# Mutational analysis of a minibinder designed against Vibrio thymidylate kinase

The starting design was a 79-residue helical minibinder, modelled with its second helix lying against thymidylate kinase from Vibrio.

Target sequence: MFIVIEGVDGAGKSEQISRVCSYFASLGFDVEITREPGGTPAAEAIRSVLLDDSFEEVIHSETEMLLFLASRNQHYKNKIKENLQKGKFVVCDRFEPSTYVYQCMNDNSLFSSYNALKKAIGFKCEPDLTFVLDIPYETYEERMISRGKRNRLDPNGKEDFDKIRNRYKEYCWLNPHAICIDGVGTMDEVFERIKNHLDNESRL

Starting binder sequence: DYVEIMKELYEVLAKKLKVKIPNPRKRSPFAHLALKRQVKRMIEENPDELSDEEIEKLRELLKRFDEAYREAMERRRRQ

Predicted structure:
């Protein structure tokens, strides 16, 4: 099974990935944890370009989208697909929802172009389940105080945060395999919400 | 019943595509779901490695597996 965990930084993705991995391991499955952008040597090199703040130029949204797709194609074909074919479960920190939210926020036609390119290169990957961890701005602020410095993708204030949050909710509305999870509460309370969905899906 | 269908699906996948089925130490509803997803993913991602007859056989076996599994789980709930 291929599981994706999504959400803003501070939503609790790392904690939930660990719990999901432990849950499947307790059931006797082998689990591979990975992340995007990255996961393979070439994909990690693309990650370093995407996250580099030292460039003296604007990086256009379509350039970012193309680099994310290139990184994702390498990561899927060389790591995710291979691990799935070995009979492992894969849990991935971020995937296509992050591109919809961050790169395509202001341009739905850009995400249509992403899907056309994906089809043109024969990239036919669908996660089995995606969990989008949803938190209000106040919870984000409280959790981010303990993390220190922000990266260039972090929201600037509540209005910017609410745009990102609403974009994630819209993704869940458009995609039946993407489940919006209330990320407020203890990490164990949040995991029980995820586990309930996993257990329900296993009965289908 | 569904265990025998699972073994037949495994033989086709292992011989043709060298793919492993997730094999938990215990029987699990996630093993059923993982098998369904694995078969579906193989069909979609390897169209040139499977004949139309092989694809139809895999889809029929998967349908029988799903039905037999659900029947077995329904019997367990009544006990």
């Amino acid at each position: 099974m291929f599981i994706v965990i999504e959400g803003v930084d501070g939503a609790g993705k790392s904690e939930q990935i660990s719990r999901v991995c432990s849950y499947f391991a307790s059931l006797g499955f082998d689990v591979e944890i990975t992340r995007e952008p990255g996961g393979t040597p070439a994909a990690e090199a693309i990650r370093s370009v995407l996250l580099d703040d030292s460039f003296e130029e604007v990086i256009h949204s379509e350039t970012e989208m193309l680099l994310f797709l290139a990184s994702r194609n390498q990561h899927y074909k060389n790591k995710i697909k291979e691990n799935l074919q070995k009979g492992k479960f894969v849990v991935c920190d971020r995937f296509e929802p992050s591109t919809y939210v961050y790169q395509c926020m202001n341009d739905n036609s850009l995400f249509s172009s992403y899907n056309a390119l994906k089809k043109a290169i024969g990239f036919k990957c669908e996660p089995d389940l995606t969990f989008v961890l949803d938190i209000p701005y106040e919870t984000y602020e409280e959790r981010m105080i303990s993390r220190g410095k922000r990266n260039r993708l972090d929201p600037n204030g509540k209005e910017d945060f609410d745009k990102i949050r609403n974009r994630y909710k819209e993704y869940c509305w458009l995609n039946p395999h993407a489940i919006c999870i209330d990320g407020v509460g203890t990490m164990d309370e949040v995991f029980e919400r995820i586990k309930n969905h996993l257990d329900n899906e296993s009965r289908l | 019943d569904y265990v025998e269908i699972m073994k037949e699906l495994y033989e086709v996948l292992a011989k043709k595509l060298k793919v492993k089925i997730p094999n938990p130490r215990k029987r699990s509803p996630f093993a059923h779901l993982a098998l369904k997803r694995q078969v579906k993913r193989m069909i979609e991602e390897n169209p040139d490695e499977l004949s139309d007859e092989e694809i139809e056989k895999l889809r029929e076996l998967l349908k029988r597996f799903d039905e037999a599994y659900r029947e077995a789980m329904e019997r367990r709930r009544r006990q």

At one end of that helix, binder Phe30 sat in a hydrophobic patch that included target Phe24, Leu27, Phe29 and Leu198. Further along, binder Arg37 and Arg41 formed salt bridges with target Asp128, and binder Glu45 reached target Tyr76 and Lys81. The loop preceding the helix lay across target Gln85, Lys86 and Phe29.

Nothing was measured in the laboratory: every structure was predicted, and every outcome was judged from the computed interface. Each mutant was made from the best design so far, termed the template, and all mutations were in the binder.

## 1. Positions 17, 30, 38 and 46

Phenylalanine in place of both Leu17 and Asn46, methionine in place of Phe30 and histidine in place of Gln38 were together called better for predicted binding. This mutant became the template.

Binder Phe17 gained a contact with target Gln85, and Phe46 lay against target Tyr76, Lys81 and Gln85, where asparagine had only grazed the lysine. Binder His38 hydrogen-bonded to the backbone of target Gln85 as well as Leu84, while Met30 kept most of the hydrophobic patch. Broader packing around target Gln85 plausibly helped, but the pose also shifted, and no single mutation could be credited.

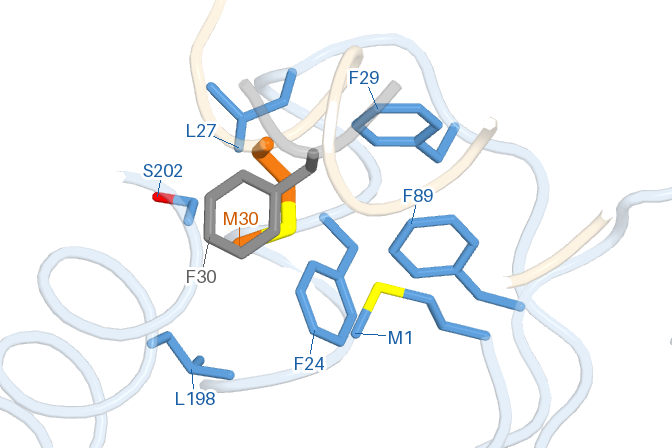
Methionine (orange) in place of binder Phe30 (gray), with target residues in blue, including Phe24, Leu27, Phe29 and Leu198. In every panel, a dashed line is a polar contact in that particular model; the description keeps to bonds found in a majority of the models.

## 2. Positions 17 and 38

Leucine in place of Phe17 and glutamine in place of His38 were tested, and predicted affinity worsened greatly.

With these starting residues restored, binder position 17 let go of target Gln85, and position 38 lost its hydrogen bonds to the target backbone at Leu84 and Gln85. Binder Met42 also left target Gln85. At least one of the two ring side chains therefore appeared important.

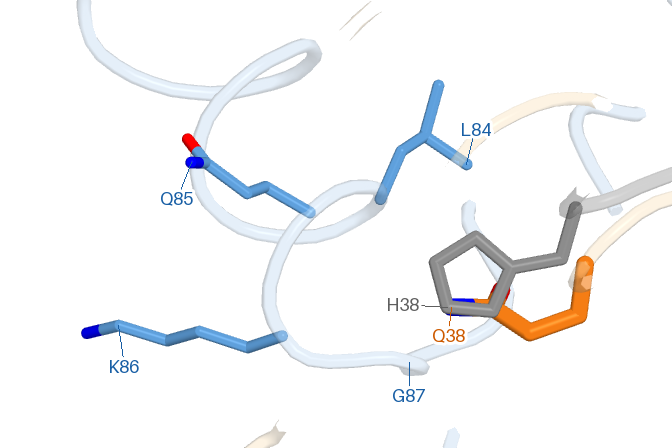
Glutamine in place of binder His38, with target Leu84, Gln85, Lys86 and Gly87.

## 3. Positions 34, 37, 44 and 45

The outcome of threonine in place of Ala34, methionine in place of both Arg37 and Glu44, and proline in place of Glu45 was a large loss of predicted binding.

The mutant could not be placed reliably on the target. In the template, binder Ala34 fitted against target Met1, Phe29 and Phe89, and Arg37 paired with target Asp128. A branched threonine could have crowded the first site, methionine removed the charge at the second, and proline may have distorted the helix.

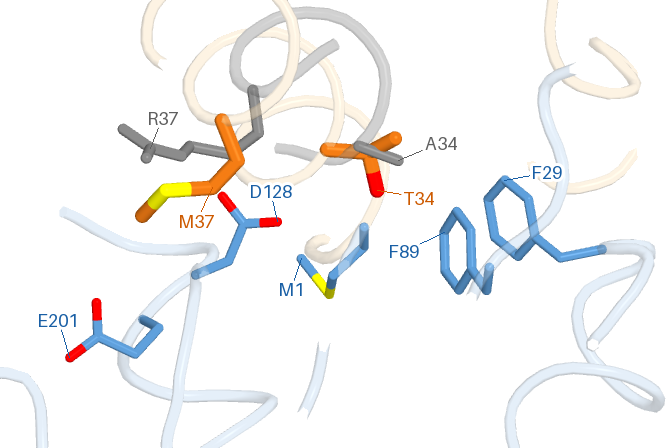
Methionine in place of binder Arg37 and threonine in place of Ala34, with target Met1, Phe29, Phe89, Asp128 and Glu201.

## 4. Positions 19, 28, 29 and 37

Applied to the template, alanine in place of Val19, glutamate in place of Ser28, glycine in place of Pro29 and lysine in place of Arg37 favored predicted binding. All four were carried forward.

The mutated residues' own contacts did not explain the gain: Lys37 stayed against target Met1 and Asp128 without the salt bridge, and Gly29 only brushed target Ser202. The benefit may have been indirect, since binder Lys20 gained a backbone hydrogen bond with target Lys86, and binder Arg27 gained packing against target Leu27 and a salt bridge with target Asp199.

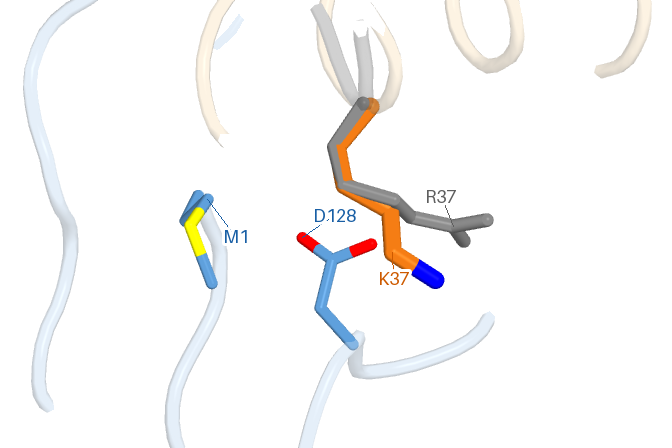
Lysine in place of binder Arg37, with target Met1 and Asp128.

## 5. Positions 17 and 46

Benchmarked against the template, the mutant with leucine in place of Phe17 and asparagine in place of Phe46 ranked far lower for predicted binding.

No dependable binding mode emerged. Both rings had rested against target Gln85, and Phe46 had also covered target Tyr76 and Lys81, so lost packing was a likely cause. Because mutant 2 also carried Leu17, the separate contribution of position 46 remained unresolved.

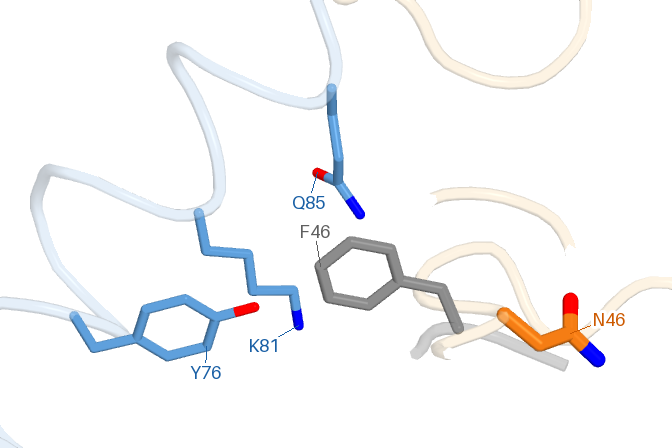
Asparagine in place of binder Phe46, superimposed on the template's pose, with target Tyr76, Lys81 and Gln85.

## 6. Positions 23, 26, 34 and 45

The binder was modified with aspartate in place of Asn23, leucine in place of Lys26, glycine in place of Ala34 and phenylalanine in place of Glu45, and its predicted affinity fell sharply.

Lacking alanine's methyl group, binder Gly34 scarcely reached target Met1 and Phe89. Binder Phe45 still lay against target Lys124 but could not reproduce glutamate's hydrogen bonds to target Tyr76 and the Glu126 backbone. These losses seemed likelier causes than the two loop mutations, whose positions had made little contact.

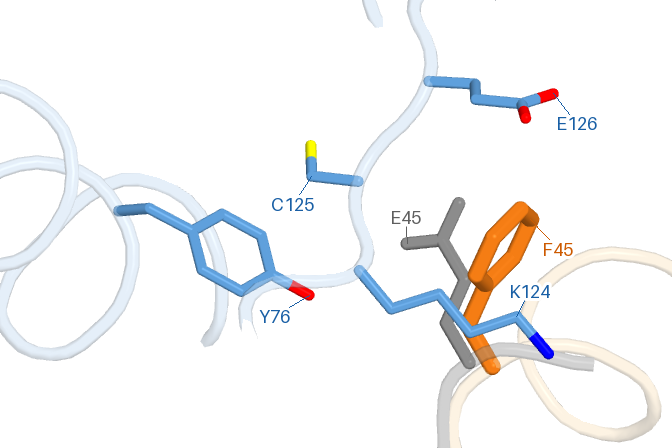
Phenylalanine in place of binder Glu45, with target Tyr76, Lys124, Cys125 and Glu126.

## 7. Positions 11 and 32

For arginine in place of Glu11 and tyrosine in place of His32, the call was no real difference in predicted binding. The template was retained.

Binder position 11 had no lasting contact with either side chain. Binder Tyr32 settled against the target's terminal Leu204, which histidine had only skimmed, suggesting that extra packing at this chain end offered little.

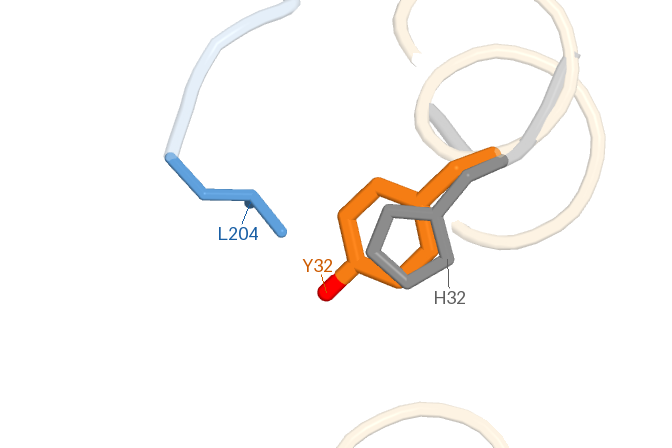
Tyrosine in place of binder His32, with target Leu204.

## 8. Positions 18 and 45

Aspartate in place of Lys18 and glutamine in place of Glu45 were introduced, and predicted affinity worsened.

Binder position 18 remained in marginal contact with target Lys86. Although similar in size to glutamate, Gln45 lost the hydrogen bonds to target Tyr76 and the Glu126 backbone, along with close packing against target Lys124 and Cys125. This suggested a need for the carboxylate, although the charge reversal at position 18 may have contributed.

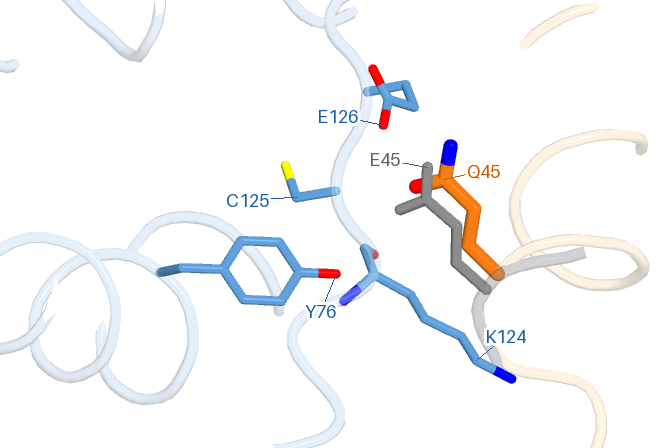
Glutamine in place of binder Glu45, with target Tyr76, Lys124, Cys125 and Glu126.

## 9. Positions 29 and 45

Tyrosine in place of Gly29 and asparagine in place of Glu45 resulted in a large loss of predicted binding.

The mutant's position on the target was uncertain. Asparagine, shorter than glutamate and neutral, probably could not bridge target Tyr76 and Glu126. A bulky tyrosine may also have fitted poorly near target Ser202, where proline and glycine had been accommodated.

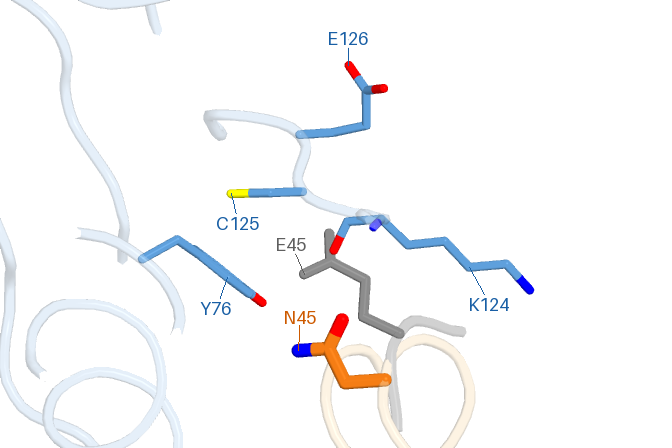
Asparagine in place of binder Glu45, superimposed on the template's pose, with target Tyr76, Lys124, Cys125 and Glu126.

## 10. Positions 18, 23, 30 and 38

Applied to the template, aspartate in place of Lys18, histidine in place of Asn23, asparagine in place of Met30 and glutamate in place of His38 strongly disfavored predicted binding.

No trustworthy complex was obtained. Binder Met30 had nestled among target Phe24, Leu27, Phe29 and Leu198, surroundings presumably ill suited to a small polar amide. A charged glutamate at position 38 would also be unable to donate hydrogen bonds to the target's backbone carbonyls, as histidine can.

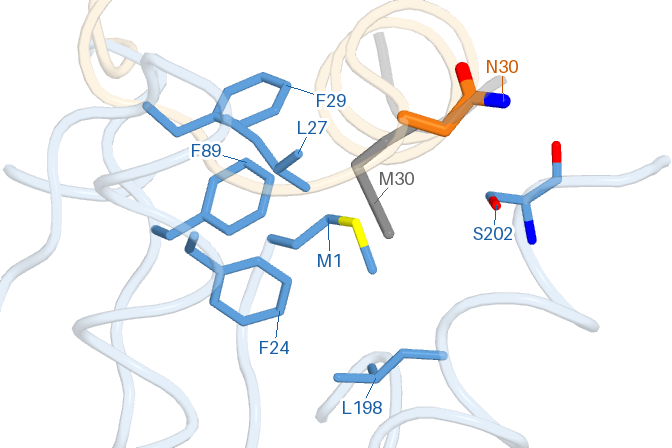
Asparagine in place of binder Met30, superimposed on the template's pose, with target residues including Phe24, Leu27, Phe29 and Leu198.

## 11. Positions 17, 27 and 45

Compared with the template, the mutant with histidine in place of Phe17, tyrosine in place of Arg27 and valine in place of Glu45 ranked far lower for predicted binding.

Binder His17 still met target Gln85. Binder Tyr27 stayed against target Leu27 but lost arginine's hydrogen bond to target Tyr23 and salt bridge with target Asp199. Binder Val45 made none of glutamate's hydrogen bonds, and its neighbor Phe46 came away from target Tyr76. As in earlier mutants, position 45 was a plausible but unisolated cause.

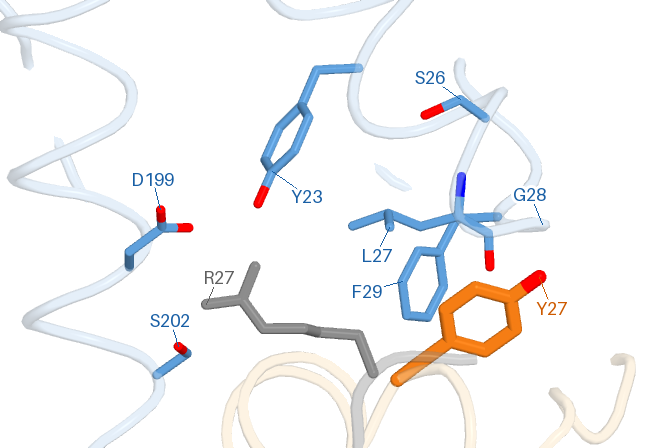
Tyrosine in place of binder Arg27, with target residues including Tyr23, Leu27 and Asp199.

## 12. Positions 5, 12 and 44

The binder was modified with valine in place of Ile5, isoleucine in place of Val12 and arginine in place of Glu44, and its predicted affinity rose. This mutant became the template.

The contacts offered no clear explanation. Binder positions 5 and 12 stayed off the interface, and Arg44 only grazed target Lys124 and Glu126. A more favorable charge near that glutamate, or altered packing within the binder, was possible.

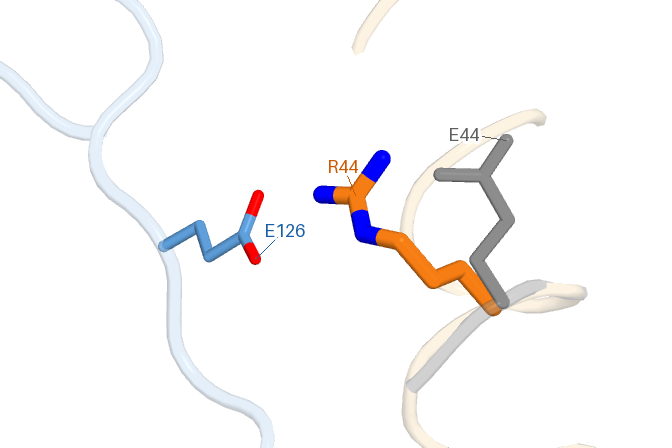
Arginine in place of binder Glu44, with target Glu126.

## 13. Positions 27, 33, 34 and 37

Glutamate in place of Arg27, phenylalanine in place of Leu33, glycine in place of Ala34 and arginine in place of Lys37 were together called far worse for predicted binding.

The prediction gave no well-defined pose. Binder Glu27 may have been repelled by target Asp199, Phe33 may have crowded target Met1, Glu201 and Ser202, and Gly34 had already lost packing in mutant 6. Binder Arg37 seemed less suspect, having been present in earlier templates.

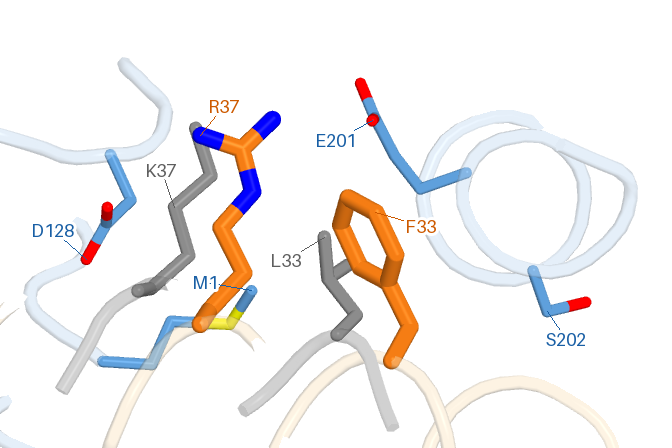
Phenylalanine in place of binder Leu33 and arginine in place of Lys37, with target Met1, Asp128, Glu201 and Ser202.

## 14. Positions 41 and 46

Phenylalanine in place of Arg41 and glycine in place of Phe46 were tested, and predicted affinity worsened greatly.

Binder Phe41 lay against target Lys81, Leu84 and Gln85 but gave up the salt bridge with target Asp128 and the hydrogen bond to the target Glu126 backbone. Binder Gly46 made no lasting contact, and Phe17 left target Gln85. The new ring apparently could not compensate for these combined losses.

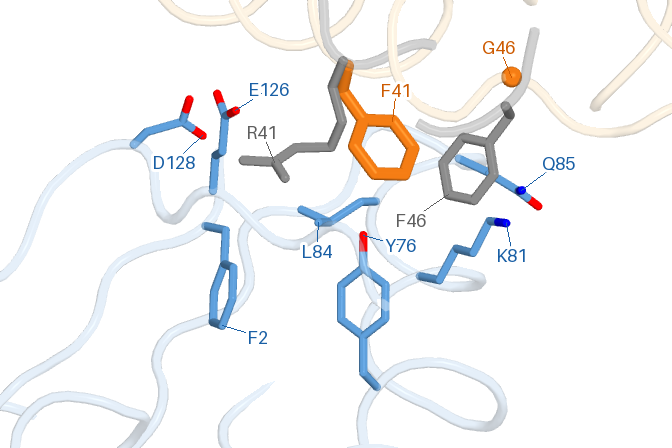
Phenylalanine in place of binder Arg41 and glycine in place of Phe46, with target residues including Tyr76, Lys81, Gln85, Glu126 and Asp128.

## 15. Positions 27 and 64

The outcome of serine in place of Arg27 and glutamate in place of Arg64 was a gain in predicted binding. Both mutations were kept.

Binder Ser27 stayed against target Leu27 without the salt bridge to target Asp199, and position 64 lay off the interface, so the contacts did not account for the gain. The salt bridge appeared dispensable, making its loss alone an unlikely explanation for mutants 6 and 11.

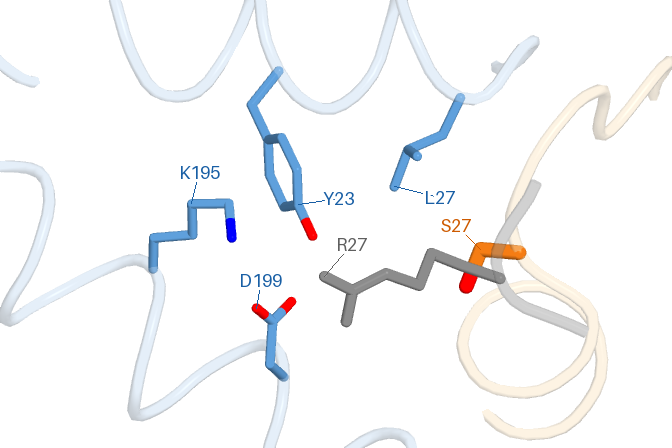
Serine in place of binder Arg27, with target Tyr23, Leu27, Lys195 and Asp199.

## Final design and target preferences

Mutant 15 was the best design overall. It ranked far above the starting design for predicted binding, and its interface was modelled with confidence.

Final binder sequence: DYVEVMKELYEILAKKFKAKIPNPRKSEGMAHLALKKHVKRMIREFPDELSDEEIEKLRELLKEFDEAYREAMERRRRQ

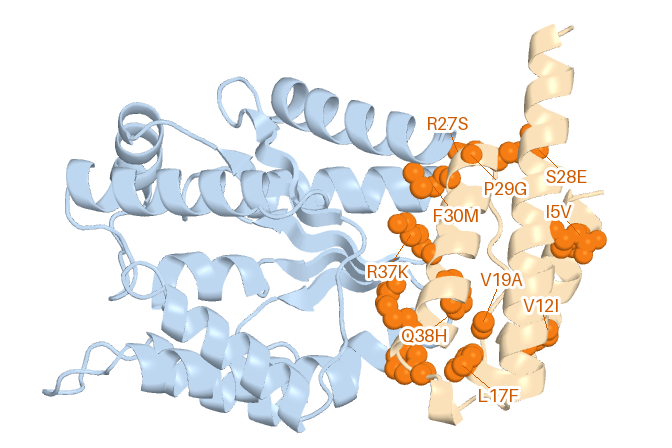
The final complex, with the target in pale blue, the binder in pale orange and side chains differing from the starting design as orange spheres.

Because mutations were always made in groups, preferences at individual positions remained inferences. The predictions favored an interface carried by the binder's second helix, with nonpolar side chains at one end: Met30 in the patch around target Phe24, Leu27, Phe29 and Leu198, and Leu33 and the small Ala34 against target Met1. Further along, they favored histidine at position 38 for the target backbone at Leu84 and Gln85, basic residues at 37 and 41 beside target Asp128, and glutamate at 45 between target Tyr76 and Glu126. Phenylalanines at binder positions 17 and 46 completed the packing around target Gln85.

The predictions disfavored every mutant that replaced binder Glu45, even with glutamine. They also weighed against combinations that removed the phenylalanines at 17 or 46, replaced His38 or Arg41, put asparagine at position 30, or exchanged Ala34 for glycine or threonine.